A tryptophan marks this binding site, set in a loop with a methionine and a histidine beside a largely nonpolar helical surface. The target is the transcription regulator PadR N-terminal domain-containing protein from Thermoprotei, possibly just one domain of it, and the binder is an 83-residue minibinder. All structures and outcomes here are computed, so each effect on binding is a computational prediction, not an experimental measurement.

Target sequence: MFWHRRRGLKWLILYVLSKGPMTGAQIMDEIEKTSHGMWRPSPGSIYPALDALESEGLIRISRVDGWKKYYELTEEGRKAIGAMSEEDKIKEAIEQLEFSARYIVENLEKLNDEDKRKVKNILDELSKVMR

Starting binder: SIDEELEILDVLYDVLDDIADEVAKTEEDAKRASEILDKMGDILDKMKALSPKEKRKNIKKFFKEQKKLFKEFEKVIDESKNQ

The two are predicted to dock like this:
Amino acid sequence: MFWHRRRGLKWLILYVLSKGPMTGAQIMDEIEKTSHGMWRPSPGSIYPALDALESEGLIRISRVDGWKKYYELTEEGRKAIGAMSEEDKIKEAIEQLEFSARYIVENLEKLNDEDKRKVKNILDELSKVMR
Amino acid sequence: SIDEELEILDVLYDVLDDIADEVAKTEEDAKRASEILDKMGDILDKMKALSPKEKRKNIKKFFKEQKKLFKEFEKVIDESKNQ
Repeated sequence: MFWHRRRGLKWLILYVLSKGPMTGAQIMDEIEKTSHGMWRPSPGSIYPALDALESEGLIRISRVDGWKKYYELTEEGRKAIGAMSEEDKIKEAIEQLEFSARYIVENLEKLNDEDKRKVKNILDELSKVMR
Repeated sequence: SIDEELEILDVLYDVLDDIADEVAKTEEDAKRASEILDKMGDILDKMKALSPKEKRKNIKKFFKEQKKLFKEFEKVIDESKNQ
């Protein structure tokens, strides 16, 4: 599908809105902040993406304060970011597991017998599933 | 978190690749821009593979290098427009 190639900006909008309702300007600010100033989407890019997400039912206007429209995730938008970030959650969990495992190995002499038993049980469960 | 920042860069590089494909005047210019993005992606992958401690140690240097490469990407795109 044509706009799957542009799913990057729509995903970024959903991601920043998972932090709370935001105006279009706040969304642009948050994307710029998270990219460490490398990129700030233009209004010409952001508002068509917001319109598309709204028509898809993934976001809605939560309130209007003067001329400021605050966007928020709908239930469908929350499900979409959950599905889109599910792979990221798994990757993060794997990285945390690697870190924790390394730390435990480096400090094995400091573990008591109860701790060693817990680690062994976790390893046994993972081994059964990973076959 | 650092891991969130790194994932946002993955998404950003997809956006930049799309921009390069739309804006580059020639296939050669699009290839040059994509090669810079590939390098940025390779460095990002190495960063993502580090332990949390090593990520914290290297994050400022990482972003400094990414910003430098992003300026090279912008230069290729700007030169293509003026070609």

At the start, the binder's first helix lays Ile8, Leu9, Val11, Leu12 and Val15 across the site, with Glu4 and Glu5 hydrogen-bonded to target Tyr15 and His36, respectively. Its third helix brings Phe63, Lys67 and Phe70 against the loop holding target His36 and Met38. Each round makes substitutions in the incumbent, the best binder so far, and is judged against it. Residues belong to the binder unless marked as the target's.

## Round 1: L12I

L12I is strongly favored by the calculation and becomes the incumbent. Leu12, on the first helix, rests against target Trp39, and isoleucine keeps that contact while also reaching target Ser35. Val15 gains target Leu9, although some contacts with target Met38 and Leu12 are lost. The two side chains are equal in size, so the benefit probably comes from shape, with a branch nearer the backbone fitting better here.

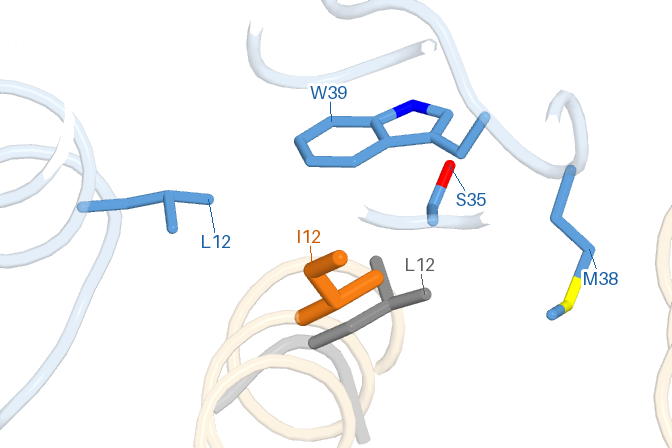
L12I near target Ser35 and Trp39, with the old side chain in gray, the new one in orange and target residues in blue. In every panel, a dashed line is a polar contact in that particular model; the discussion ignores those that don't recur across predictions.

## Round 2: I12A + F63D + K67R + F70Y

The calculation strongly disfavors I12A + F63D + K67R + F70Y. In the incumbent, these four positions cover target Ser35, His36, Met38 and Trp39, but the variant cannot be placed reliably. Alanine and aspartate remove much nonpolar surface, a plausible cause, though no single substitution can be blamed.

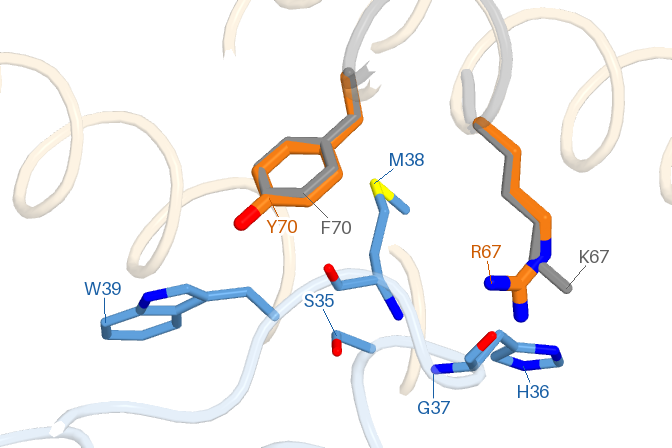
K67R + F70Y overlaid on the incumbent's pose, beside target His36, Met38 and Trp39.

## Round 3: V11P + Y13W + F63L + K67A

V11P + Y13W + F63L + K67A is heavily disfavored, and no dependable complex emerges. Proline may distort the first helix where Val11 meets target Arg7 and Trp11. Alanine also cannot make the hydrogen bond that Lys67 offers to the backbone of target His36.

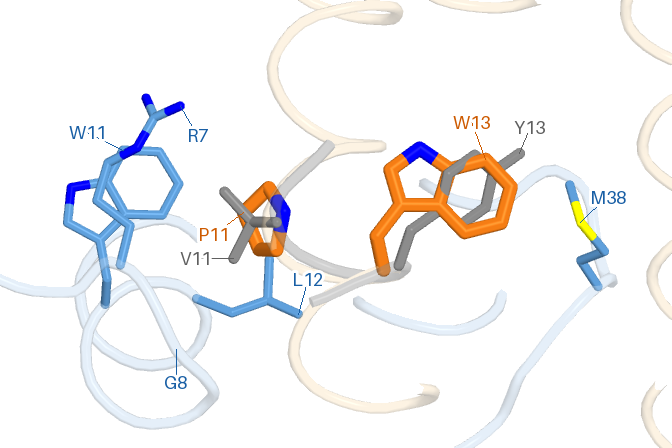
V11P + Y13W superimposed on the incumbent's pose, near target Arg7, Trp11 and Met38.

## Round 4: V15L

V15L is disfavored by the calculation. Val15 sits against target Gly8, Leu9 and Trp39, and leucine loses the contact with target Leu9. Ile12 also leaves target Ser35 and Phe70 leaves target Trp39, despite gains elsewhere. A glycine lets a helix approach closely, so the longer side chain may shift its neighbors out of place.

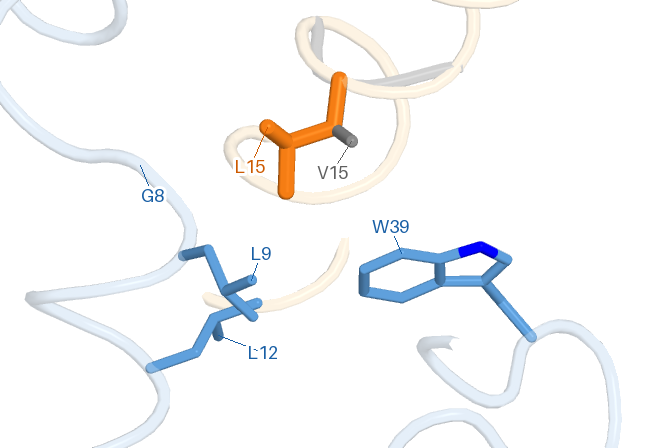
V15L by target Gly8, Leu9 and Trp39, with the old binder laid onto the new pose.

## Round 5: E4K

With E4K the calculation is essentially indifferent, and the incumbent stays. Glu4, near the start of the first helix, only grazes target Tyr15 in the incumbent, whereas lysine lies against it. That a charge reversal matters so little suggests a peripheral position.

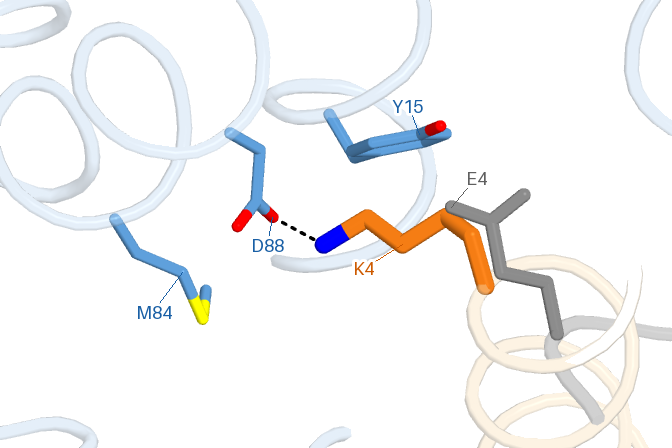
E4K with target Tyr15, Met84 and Asp88.

## Round 6: V11W

V11W is disfavored by a wide margin. Tryptophan retains valine's contacts with target Arg7 and Trp11 and adds target Leu12 and Tyr15, while Ile8 loses target Trp11. The large ring may crowd a spot that suits a compact side chain. Touching more of the target need not mean fitting it better.

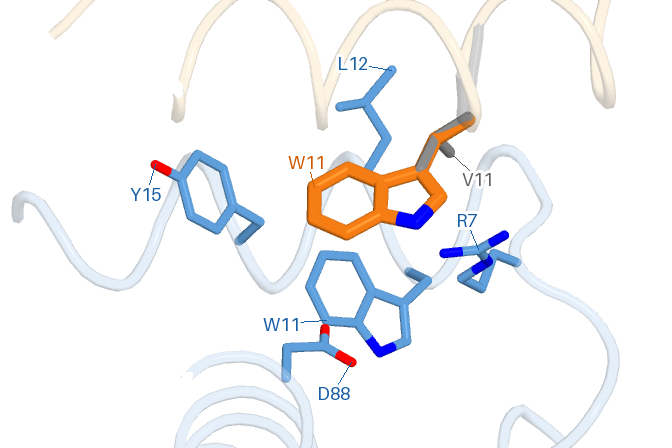
V11W among target Arg7, Trp11, Leu12 and Tyr15, with the old binder laid onto the new pose.

## Round 7: E4D + E5K + L9D + Q66L

E4D + E5K + L9D + Q66L comes out strongly disfavored, with no trustworthy pose. The set replaces Glu5, which hydrogen-bonds to target His36, and puts a charge where Leu9 touches target Ser35. Burying a carboxylate is usually costly, but the four effects cannot be separated.

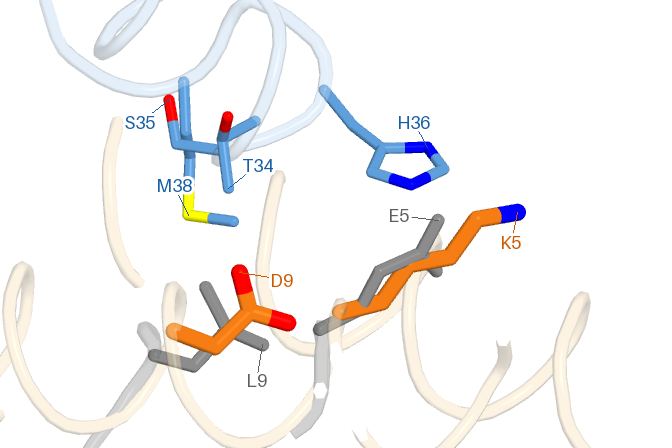
E5K + L9D overlaid on the incumbent's pose, near target Ser35 and His36.

## Round 8: F63D

The calculation disfavors F63D on its own. Phe63, on the third helix, lies against target His36. Aspartate stays in contact and adds a hydrogen bond, but Lys67 stops packing against that histidine. The new bond apparently does not repay the loss of the ring and the cost of stripping water from a charge.

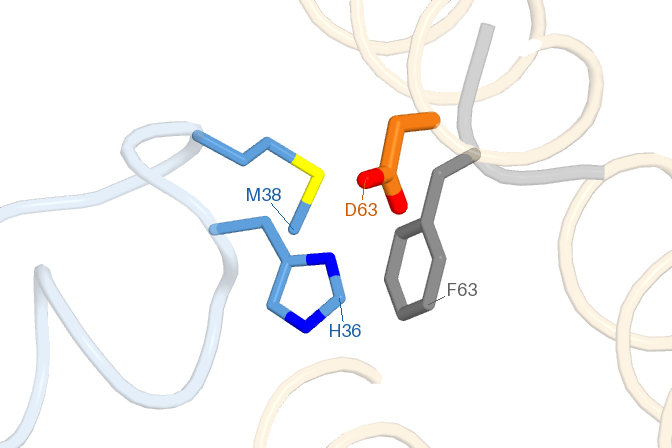
F63D beside target His36 and Met38.

## Round 9: E5L + V15F + F63D + F70W

Together, E5L + V15F + F63D + F70W are strongly disfavored. Leu5 gives up the hydrogen bond to target His36, while Asp63 forms one and Trp70 bonds to the backbone of target Met38. The binder shifts, pulling Ile8 off target Trp11 and Ile12 off target Ser35. Extra bulk at positions 15 and 70 could be behind the movement.

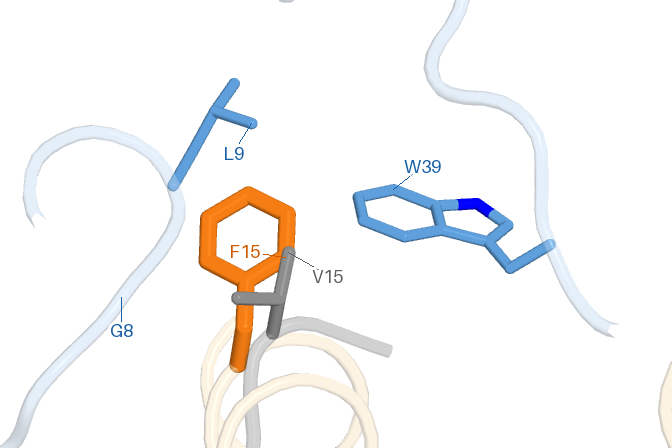
V15F against target Gly8, Leu9 and Trp39, with the old binder laid onto the new pose.

## Round 10: I8V + Y13F + F73Y

I8V + Y13F + F73Y is favored by the calculation, and all three substitutions carry forward. The smaller Val8 keeps target Tyr15 and Thr34 but releases target Trp11 and Leu12, and Val11 and Ile12 now reach that leucine. Phe13 settles against target Met38, which tyrosine only brushed, and Leu9 joins it. Tyr73 makes no lasting target contact. Better nonpolar cover of the methionine may explain the gain, though no substitution is isolated.

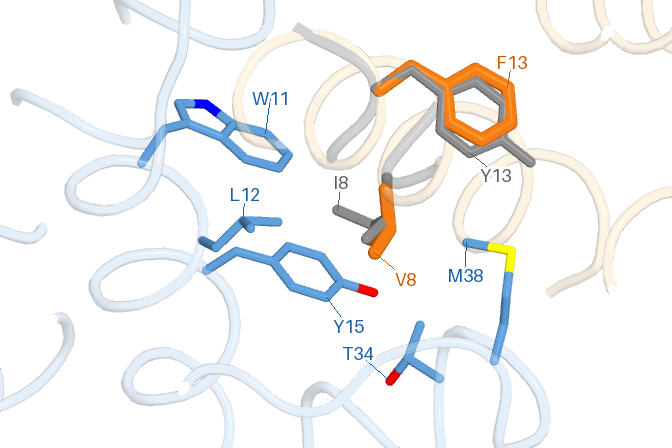
I8V + Y13F with target Tyr15, Thr34 and Met38, the old binder laid onto the new pose.

## Round 11: D14T + D17M + F70Y + D78E

The calculation favors D14T + D17M + F70Y + D78E, making this variant the incumbent. Thr14 still touches target Arg6, without the earlier backbone hydrogen bond, and Tyr70 lies on target Met38 and Trp39 as phenylalanine did. Positions 17 and 78 have no steady partner on the target. The contacts do not explain the improvement.

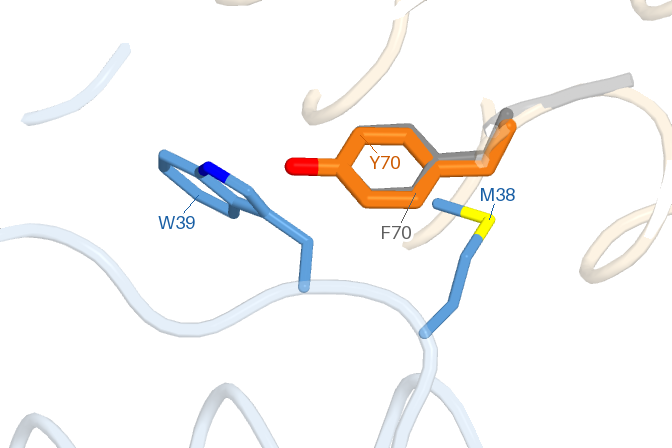
F70Y next to target Met38 and Trp39.

## Round 12: E4R + E5R + E7D + L16N

E4R + E5R + E7D + L16N is sharply disfavored, and its placement is uncertain. Several first-helix interactions are at stake at once: Glu5's hydrogen bond to target His36, Glu7's salt bridge with target Arg7, and Leu16's contact with target Trp39. The added arginines may also suit this arginine-bearing site poorly.

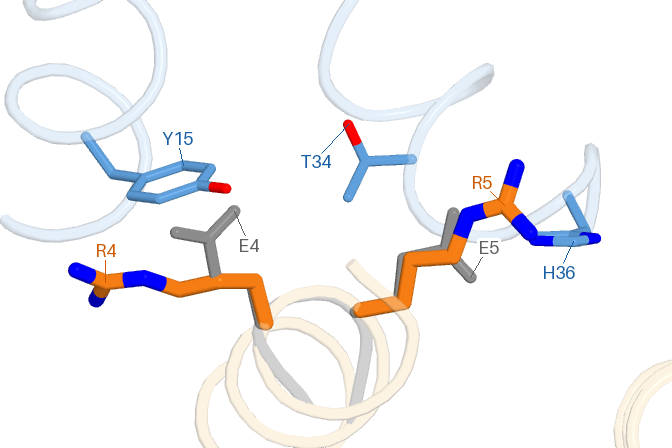
E4R + E5R superimposed on the incumbent's pose, near target Tyr15, Thr34 and His36.

## Round 13: V11A + F13Q + V15L + F63L

The calculation weighs heavily against V11A + F13Q + V15L + F63L and yields no reliable pose. Alanine shortens a side chain that touches target Arg7, Gly8, Trp11 and Leu12, and glutamine replaces the ring on target Met38. V15L, already disfavored alone in an earlier incumbent, may add to the cost.

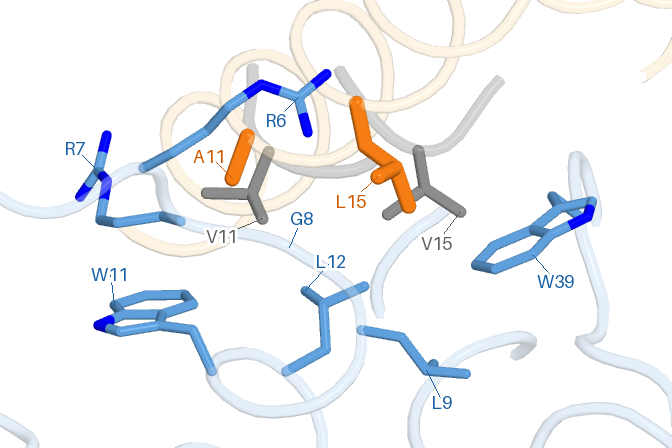
V11A + V15L overlaid on the incumbent's pose, by target Gly8, Trp11, Leu12 and Trp39.

## Round 14: F13D

F13D is disfavored. Phenylalanine leans on target Met38, whereas aspartate finds no steady partner. Ile12 and Met40 of the binder pick up contact with that methionine without making up the difference, which suggests that a nonpolar ring at position 13 is useful.

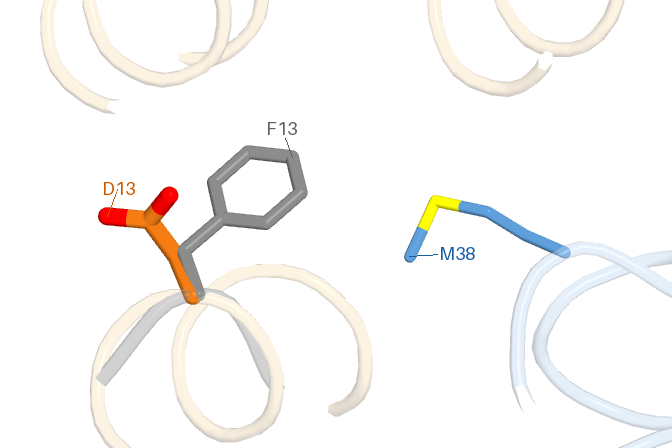
F13D beside target Met38.

## Round 15: V15M

V15M is strongly disfavored by the calculation. Methionine touches target Gly8, Leu9 and Trp39 just as valine does, but contacts rearrange along the first helix. Some are gained, while Glu5, Phe13 and Thr14 lose their packing against target His36, Met38 and Arg6, respectively. As with leucine, a longer side chain seems to disturb how the helix sits.

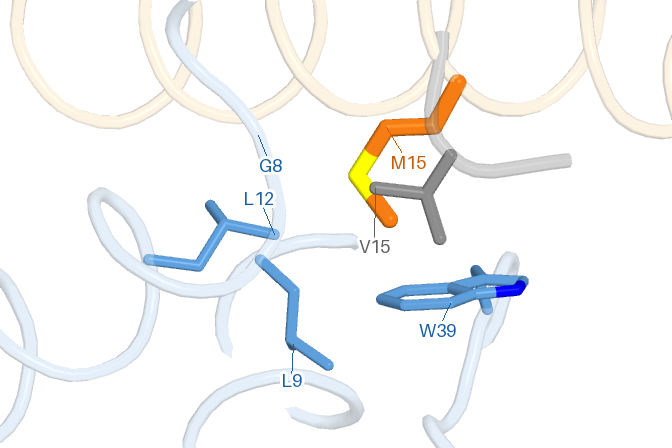
V15M among target Gly8, Leu9, Leu12 and Trp39.

## Round 16: E7K + D10K + V11S + L16M

The calculation disfavors E7K + D10K + V11S + L16M. Lys7 trades the salt bridge with target Arg7 for contact with target Trp11, and Asp18 loses its bridge to target Arg6. Ser11 no longer reaches target Arg7 or Gly8, and Met16 leaves target Trp39. A new salt bridge from Lys10 to target Glu95 appears too little to compensate.

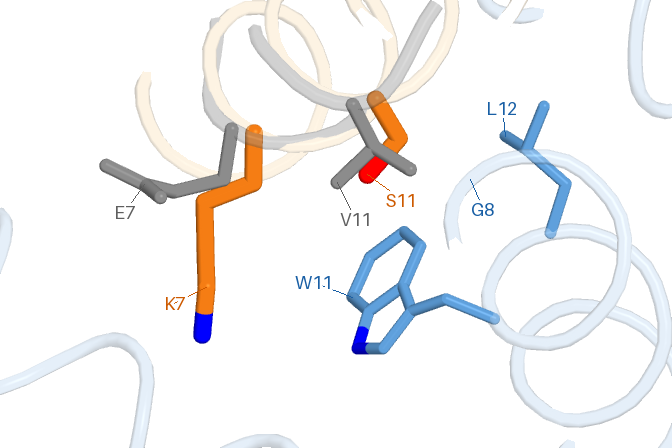
E7K + V11S near target Gly8, Trp11 and Leu12, with the old binder laid onto the new pose.

## Round 17: E5Q + V11Q + E22L

E5Q + V11Q + E22L is heavily disfavored, leaving no credible model of the complex. Glutamine puts a longer, polar group in Val11's largely nonpolar niche and removes Glu5's charge beside target His36. Glu22 has no steady target contact, so the other two substitutions are the likelier causes.

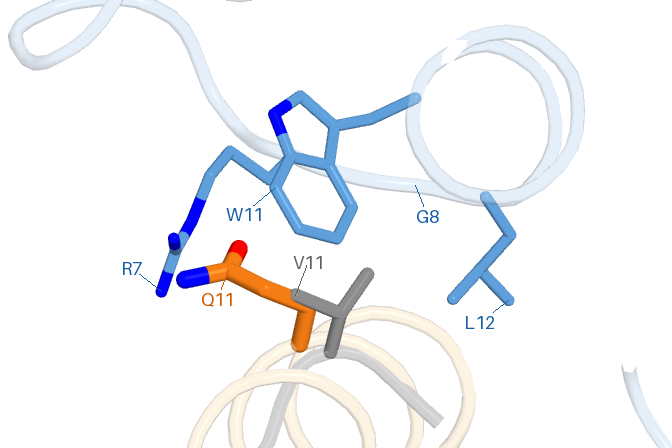
V11Q superimposed on the incumbent's pose, among target Arg7, Gly8, Trp11 and Leu12.

## Round 18: E7A + D18E + F63Y + K67Y

The calculation strongly disfavors E7A + D18E + F63Y + K67Y. The salt bridges to target Arg6 and Arg7 both disappear. Tyr63 still meets target His36, but Tyr67 lacks lysine's hydrogen bond to that residue's backbone and only skims target Met38. Asp10 also comes close to the like-charged target Glu92. These polar penalties probably add up.

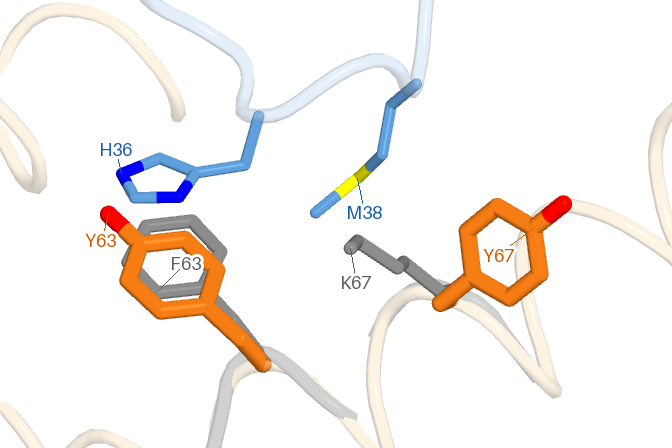
F63Y + K67Y beside target His36 and Met38, with the old binder laid onto the new pose.

## The resulting design

The best design is the incumbent from round 11, which carries I8V + L12I + Y13F + D14T + D17M + F70Y + F73Y + D78E. The calculation strongly favors it over the start, and its interface is predicted with confidence.

Final binder: SIDEELEVLDVIFTVLMDIADEVAKTEEDAKRASEILDKMGDILDKMKALSPKEKRKNIKKFFKEQKKLYKEYEKVIEESKNQ

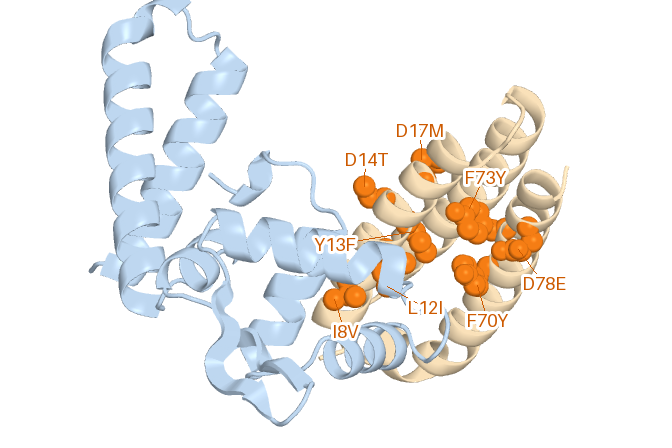
The final complex, with the target in pale blue, the binder in pale orange and side chains that differ from the start as orange spheres.

## What this target wants

The predictions favor a first helix with compact, branched, nonpolar side chains at its center. Val8 meets target Tyr15 and Thr34, Val11 and Val15 flank target Gly8, and Ile12 spans target Leu12 and Trp39. Isoleucine at position 12 is the only gain traced to a single substitution.

Around that center, they favor nonpolar cover for the target's loop: Leu9 and Phe13 on target Met38, Leu16 on target Trp39, an aromatic ring at position 70 across both, and Phe63 on target His36. The favored design also pairs Glu7 and Asp18 with target Arg7 and Arg6, and hydrogen-bonds Glu5 and Lys67 to target His36, although these polar positions are tested only in combinations.

The predictions argue against longer side chains at position 15, tryptophan at 11, and aspartate in place of the rings at 13 or 63. With less certainty, they also discourage shrinking Val11, making it polar, or giving up the salt bridges to the target's arginines.